A nanobody against a Burkholderiales oxidoreductase-like protein

A tryptophan sits in a loop near the start of the target, an oxidoreductase-like domain-containing protein from Burkholderiales. Around it, short helical stretches and the N-terminal tail make up the site for a nanobody binder. Every structure and binding outcome described here is computed, not measured.

Target sequence: MISDDALQQWTPTERREAQALVRAVLDRARTLGVALSDPPPEPTNCCDSDCIGCVWEAYCGEVAYWRDESILRWTD

Starting nanobody, numbered sequentially along the chain: EVQLVESGGGVVQPGGSLRLSCVASRIPVSYDDMAWYRQTPGNQRDWLATILSDGFPPYADSVKGRFTVSRDNAKNTVYLQMNSLRPEDTALYYCRDDDYEYWGQGTLVTVSS

The predicted pose of the binder on its target:
């Protein structure tokens, strides 16, 4: 099970990292019996390519924020 | 007795590279989340990297792109490849098994001219 340090400090920078972080947060909440808000939806419109400033960069930021919010629900 | 033993520390020049090893005894670590931390005197241990049980390795911002964590399950060993070392990387480096919450004793890395 991922440590709290890694879960808190992971900064996703690409699609696969963001997806893995969402899964890790949901798995931790399930283990703890804590209800969370829905994770950010994955974008559906850009990025079969390496677009700088693409929706995936924004998505990674949204996932990091959602991760921070979720952790507060079980560490407070 | 369960032990994690780090090795591979030493003295290197800035820009140099080192490969640290963490060998586990008495427990299989092949399915555990394993992590590397470092500590400077008077400070708490800083998380650096984790290799998750599925092999995916999150990194702290301070080392991303320079450090690589990997696992060799046949040897029950986790590695930290450290490249482009800087003087601020000087620290005692620890391996941790996040599932059993065991720490190693640490291996010293010194980066200086």
């Amino acid at each position: 099970m991922i440590s709290d340090d890694a879960l808190q400090q992971w900064t996703p920078t690409e699609r696969r990292e963001a997806q893995a972080l969402v899964r890790a947060v949901l798995d931790r909440a399930r283990t703890l019996g804590v209800a969370l808000s829905d994770p950010p939806p994955e974008p559906t419109n850009c990025c079969d390519s390496d677009c700088i400033g693409c929706v995936w960069e924004a998505y990674c930021g949204e996932v990091a924020y959602w991760r921070d919010e979720s952790i507060l629900r079980w560490t407070d | 007795e369960v032990q994690l033993v780090e090795s591979g520390g030493g003295v290197v020049q800035p820009g140099g590279s080192l490969r640290l090893s963490c060998v586990a005894s008495r427990i299989p670590v092949s399915y555990d989340d394993m992590a590397w931390y470092r500590q400077t005197p008077g400070n708490q241990r800083d998380w650096l990297a984790t290799i998750l049980s599925d092999g995916f390795p999150p990194y702290a911002d301070s080392v991303k792109g320079r450090f690589t964590v990997s696992r060799d399950n046949a040897k029950n060993t986790v590695y930290l490849q450290m490249n482009s070392l800087r003087p601020e990387d000087t620290a005692l480096y620890y391996c941790r098994d996040d599932d059993y919450e065991y720490w190693g004793q640490g291996t010293l890395v010194t980066v200086s001219s």

At the start, the binder's CDR2 covers the target's Trp10, while CDR1 and CDR3 hydrogen-bond to the tail. Framework residues Tyr37 and Trp47 meet the helix around target Asp5, and Asp61 and Lys64 reach target Thr11, Thr13 and Glu17. Each candidate is made from the incumbent, the best design so far, and compared with it.

Are L52M, P58I, R96T and D99E together a predicted gain, loss or wash? A loss. The model can no longer place the binder reliably. In the incumbent, CDR2's Leu52 lies against target Ile2 and Trp10, and Pro58 also meets Trp10. In CDR3, Arg96 grazes target Ser3 and Asp99 bonds to the backbone of target Met1. Reshaping both neighbours of the tryptophan may spoil the fit, but no edit can be singled out.

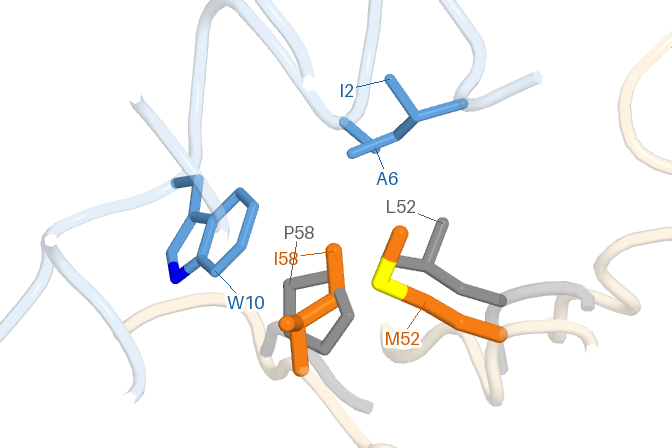
P58I and L52M near target Ile2, Ala6 and Trp10, with old side chains in gray, new ones in orange and target residues in blue. Only one of the repeated predictions is pictured each time, with dashes for its possible hydrogen bonds; a bond that most other predictions lack is treated as absent in the text.

Do P28T and P57V make a better binder in the prediction? No, it is about the same. Neither position, 28 in CDR1 or 57 in CDR2, holds a lasting contact with the target before or after, which may be why both prolines can go. The incumbent stays.

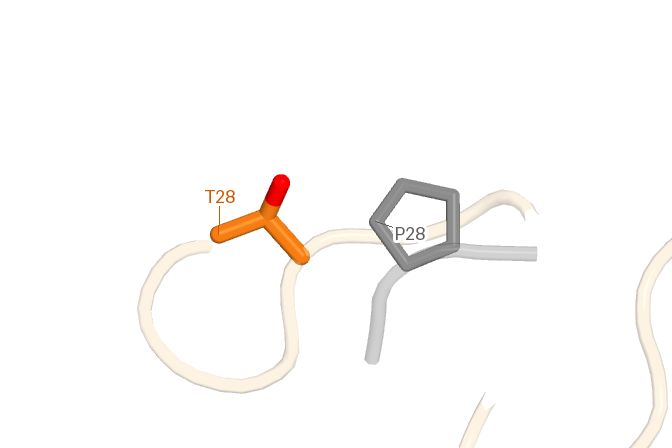
P28T, with no target residue close enough to be drawn.

Is the candidate with D33E, T50I, R96I and D98I a stronger or weaker predicted binder? A weaker one, with no dependable placement. CDR1's Asp33 had bonded to the backbone of target Met1 and Ile2. Thr50 in CDR2 had brushed target Ala6, and CDR3's Arg96 and Asp98 had brushed the tail. A longer acid and greasy isoleucines plausibly suit that exposed, polar backbone poorly.

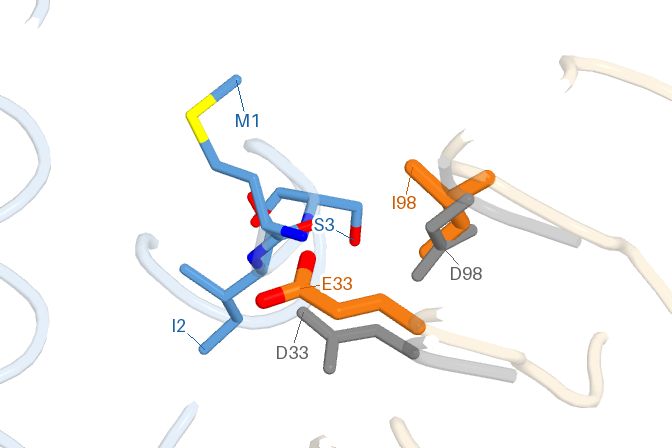
D33E and D98I, laid onto the earlier design's pose, beside target Met1, Ile2 and Ser3.

How does the D54E and D99N candidate stack up on predicted binding? Roughly level, so it is not kept. CDR2's Asp54 had a salt bridge to target Arg23, which the longer glutamate does not maintain. Asn99 loses the bond to target Met1, and Asp33 loosens on the tail, while Asp61 and Lys64 settle closer to target Thr11 and Thr13. Neither lost polar link seems essential here.

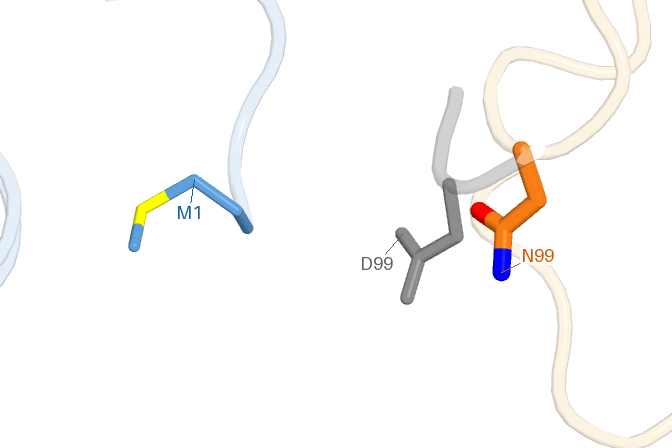
D99N near target Met1.

A quick check on D54S with P58A: gain, loss or wash? A predicted gain, and this candidate becomes the incumbent. Ser54 gives up the salt bridge to target Arg23. Ala58 still rests against target Trp10, and the binder's Trp47 now reaches that ring too. A smaller side chain at 58 may let the tryptophan sit more snugly, though the two edits share the credit.

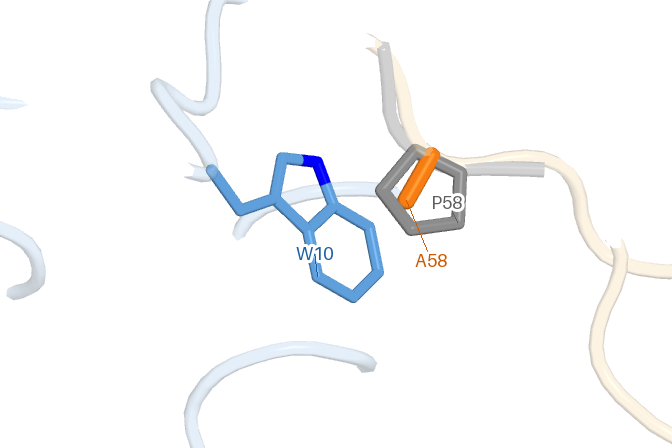
P58A beside target Trp10.

Do P28T, D33N, F56V and D99E improve predicted binding? Yes, and all four are carried forward. Thr28 stays clear of the target. Asn33 and Glu99 only skim the tail where the aspartates had made hydrogen bonds. In CDR2, Val56 keeps the phenylalanine's contacts with target Trp10, Arg16 and Glu17 but no longer reaches Ala20. A compact side chain may fit there more easily, but contacts that mostly thin out do not explain the gain.

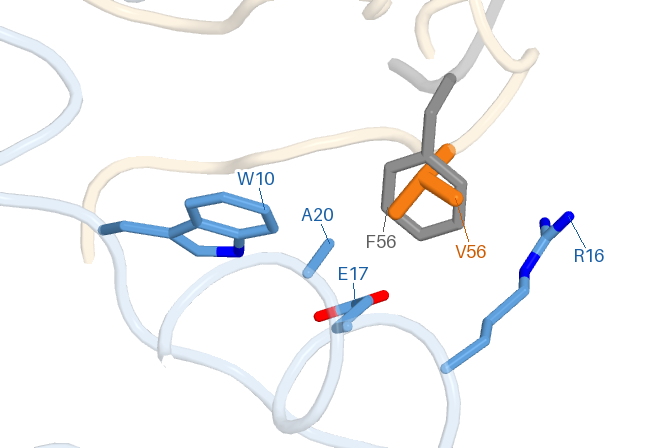
F56V among target Trp10, Arg16, Glu17 and Ala20.

Which better describes the P57V candidate, stronger or weaker than the incumbent? Stronger, by prediction, so it takes over. Like the proline, Val57 only brushes target Trp10 and Glu17. Nearby, the binder's Asp61 gains a hydrogen bond to target Thr11, while Tyr59 loses a backbone bond to it. Removing proline's constraint may let CDR2 settle differently. The same edit made no difference alongside P28T in the starting design, so its value appears to depend on its surroundings.

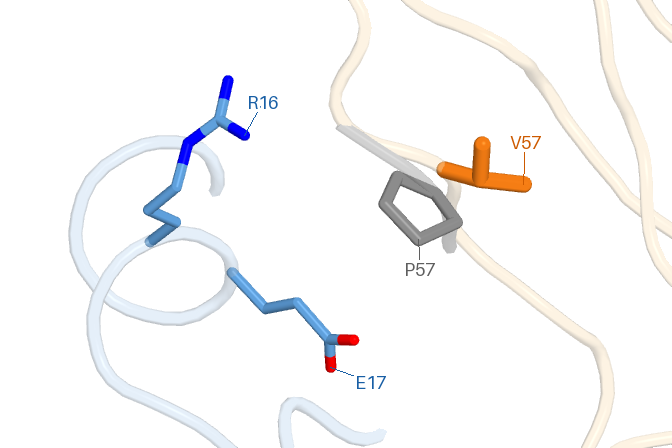
P57V near target Arg16 and Glu17.

Where do S54H, G55A, A58L and D98W leave the binder in the prediction? Far behind, without a credible docked position. Ser54 and Gly55 had lightly touched target Arg16, Ala58 had sat against target Trp10, and Asp98 had skimmed the tail. Every edit adds bulk, so crowding is a reasonable guess, although its location is unresolved.

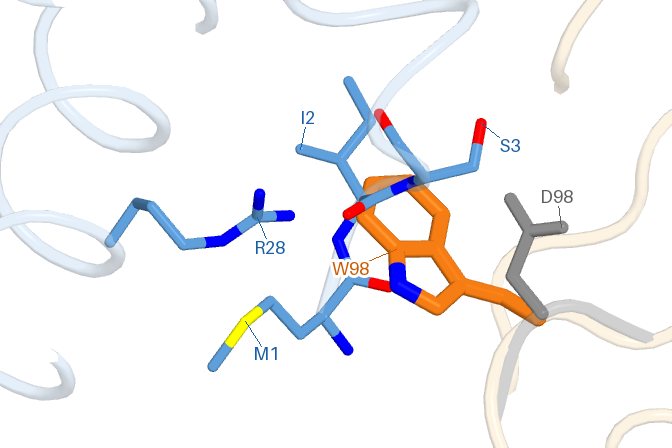
D98W, laid onto the earlier design's pose, with target Met1, Ile2, Ser3 and Arg28.

Is the set N33D, V56F, V57P and E99D a gain, loss or wash? A large predicted loss. These edits all restore starting residues. Asp33 regains its bonds to the target's tail, Phe56 reaches target Ala20 again, and Asp99 bonds to target Met1 as Glu99 does in the incumbent's current model. With Pro57 back, Asp61 loses its bond to target Thr11. The result supports the earlier edits as a group and shows that fuller contact need not mean better predicted binding.

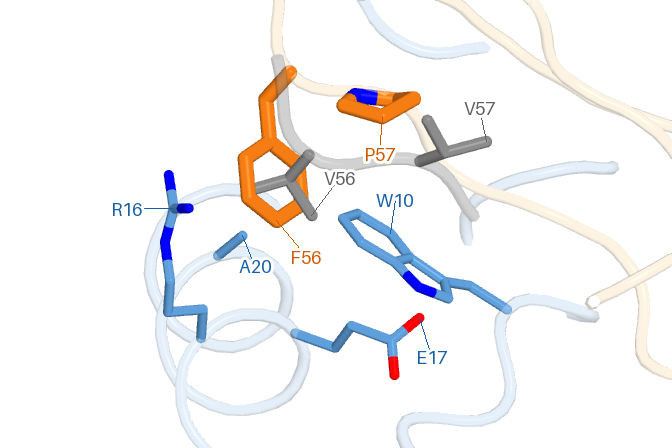
V56F and V57P with target Trp10, Arg16, Glu17 and Ala20.

Do A58P and R96S make this a better predicted binder? No, a far worse one. Pro58 meets target Trp10 as the alanine did, and Ser96 loses only the arginine's faint touch on target Ser3. The contacts say little about so large a drop. Proline may fit the tryptophan less well, or Arg96 may help support CDR3.

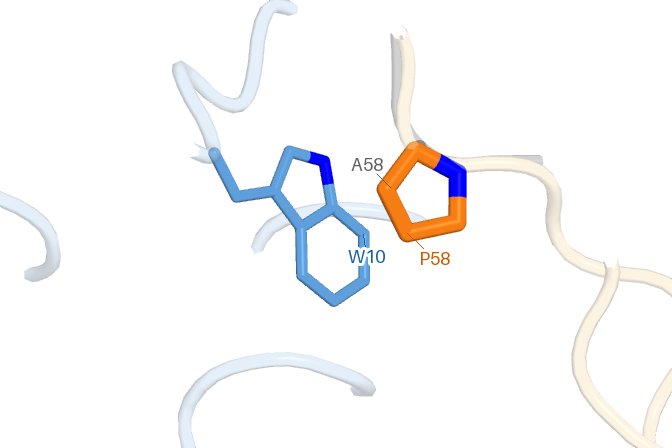
A58P beside target Trp10.

With N33D, S54T, V56F and E99D, is predicted binding stronger or weaker? Much weaker. Asp33 bonds to the backbone of target Ile2 and Asp99 to that of Met1, while Thr54 drifts out of contact. Phe56 meets target Arg16 but loses valine's hold on Trp10 and Glu17, and the bond from Asp61 to target Thr11 goes again. Restoring Asp33, Phe56 and Asp99 together thus fares badly even with Val57 retained.

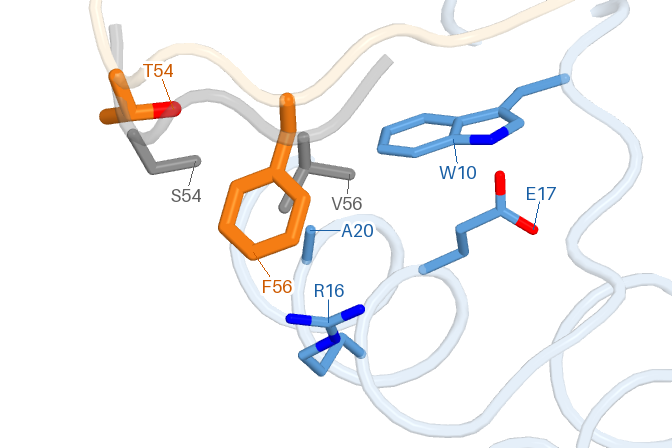
V56F and S54T with target Trp10, Arg16, Glu17 and Ala20.

How does the V56Y and D98Y candidate compare with the incumbent? Far behind in the prediction, which finds no trustworthy arrangement for the pair of proteins. Large rings replace both the valine nestled against target Trp10, Arg16 and Glu17 and the small acid beside the tail. Either could be too bulky.

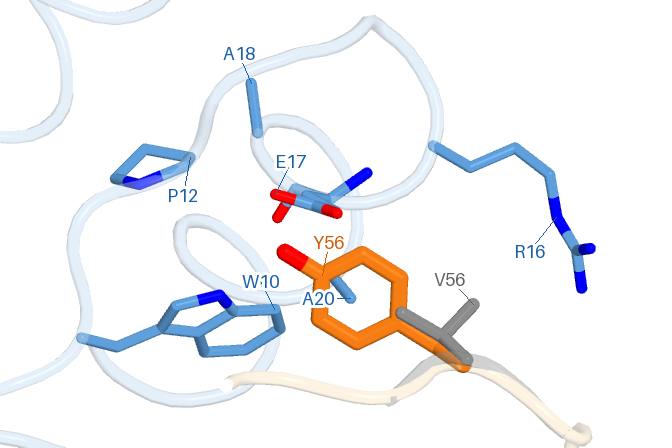
V56Y, laid onto the earlier design's pose, with target Trp10, Pro12, Arg16, Glu17 and Ala20.

What about D32H with E99D: gain, loss or wash? A predicted gain, making this the new incumbent. Position 32 in CDR1 has no lasting target contact as either residue, and Asp99 keeps the bond to target Met1. The differences lie nearby: Asn33 now leans on target Ile2, Tyr37 bonds to target Ser3, and Asp98 bonds to that serine's backbone. The tail seems better seated, perhaps through the shorter acid at 99 or the loss of negative charge at 32.

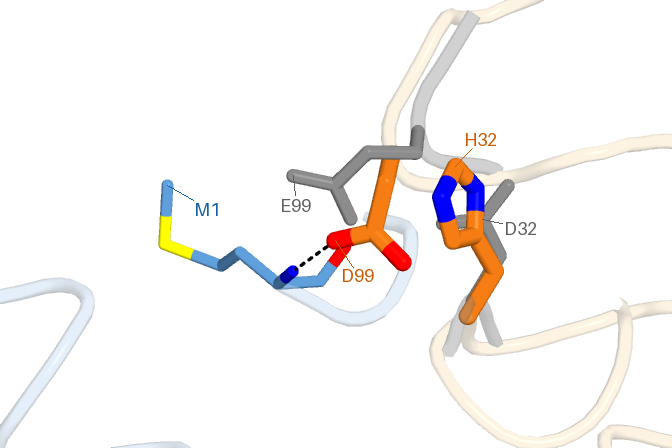
E99D and D32H, with target Met1.

Do D98N and D99E strengthen predicted binding? No, they weaken it greatly, and the binder's placement becomes uncertain. The two aspartates had held the backbone of target Ser3 and Met1. Since earlier incumbents tolerate Glu99, suspicion leans toward losing the charge at 98, but that edit is not tested alone.

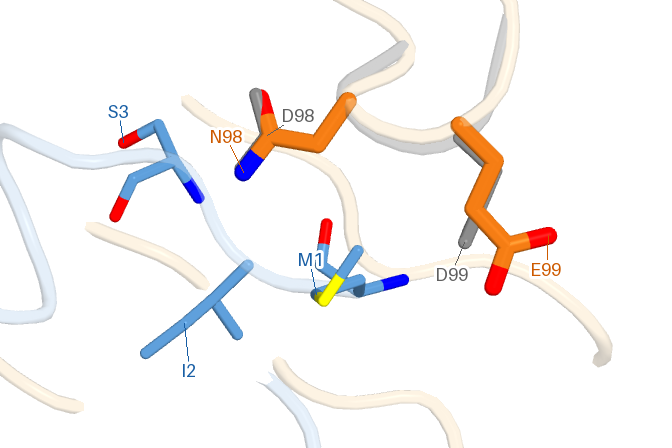
D98N and D99E, laid onto the earlier design's pose, beside target Met1, Ile2 and Ser3.

Is the V56A candidate stronger or weaker in the prediction? Far weaker, with no reliable binding position, and this time a single edit is responsible. Val56 had filled the space beside target Trp10, Arg16 and Glu17. Alanine's lone methyl group is probably too small to cover the tryptophan and the carbon stems of those charged side chains.

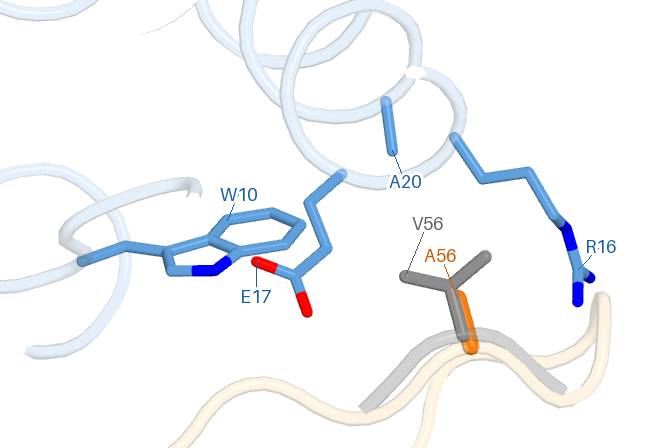
V56A, laid onto the earlier design's pose, with target Trp10, Arg16, Glu17 and Ala20.

How do N33R and D98N stack up on predicted binding? Far behind, and the complex cannot be modelled with confidence. Asn33 had rested on target Ile2, and Asp98 had bonded to the backbone of target Ser3. Adding a long positive side chain and removing an acid could both be unwelcome near the target's positively charged amino terminus.

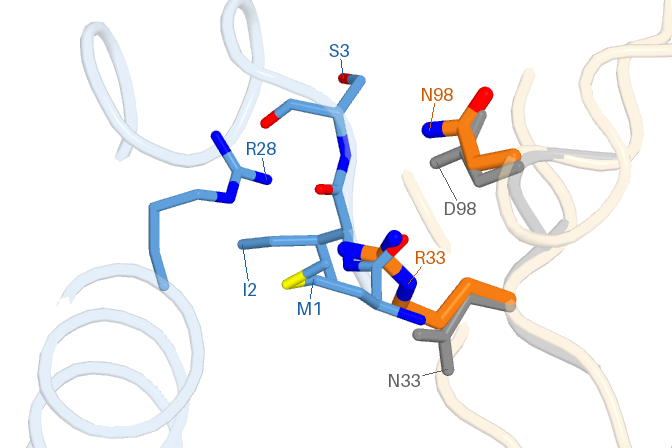
N33R and D98N, laid onto the earlier design's pose, with target Met1, Ile2, Ser3 and Arg28.

The best design overall is the incumbent produced by D32H and E99D. It differs from the start by P28T, D32H, D33N, D54S, F56V, P57V and P58A, is predicted to bind far better, and has a confidently modelled interface.

Final sequence: EVQLVESGGGVVQPGGSLRLSCVASRITVSYHNMAWYRQTPGNQRDWLATILSSGVVAYADSVKGRFTVSRDNAKNTVYLQMNSLRPEDTALYYCRDDDYEYWGQGTLVTVSS

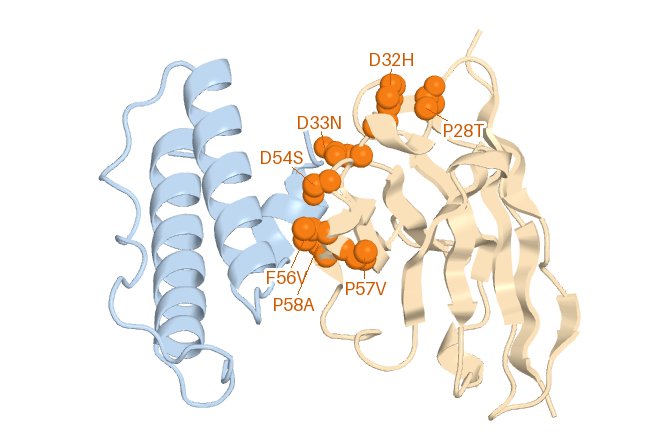
The final complex, with the target in pale blue, the binder in pale orange and side chains that differ from the start as orange spheres.

What does this target want from a binder? Around its Trp10, the predictions favor a close, nonpolar fit from CDR2: leucine at 52, valine at 56 and alanine at 58, with valine over proline at 57 once its neighbours are trimmed. Position 56 needs more than alanine, while aromatic rings there, and larger residues at 58, belong to poorer combinations. Serine serves at 54, where a salt bridge to target Arg23 appears dispensable.

At the target's tail, the predictions favor short polar side chains: Asn33 against target Ile2, and Asp98 and Asp99 bonding to the backbone. Every candidate that replaces Asp98 or Arg96, or lengthens residue 33, fares worse, though always with other edits present, so those changes are best avoided. The unedited framework carries the rest, with aromatic Tyr37 and Trp47 against the helix around target Asp5, acidic Asp61 bonding to target Thr11, and basic Lys64 reaching target Thr13 and Glu17.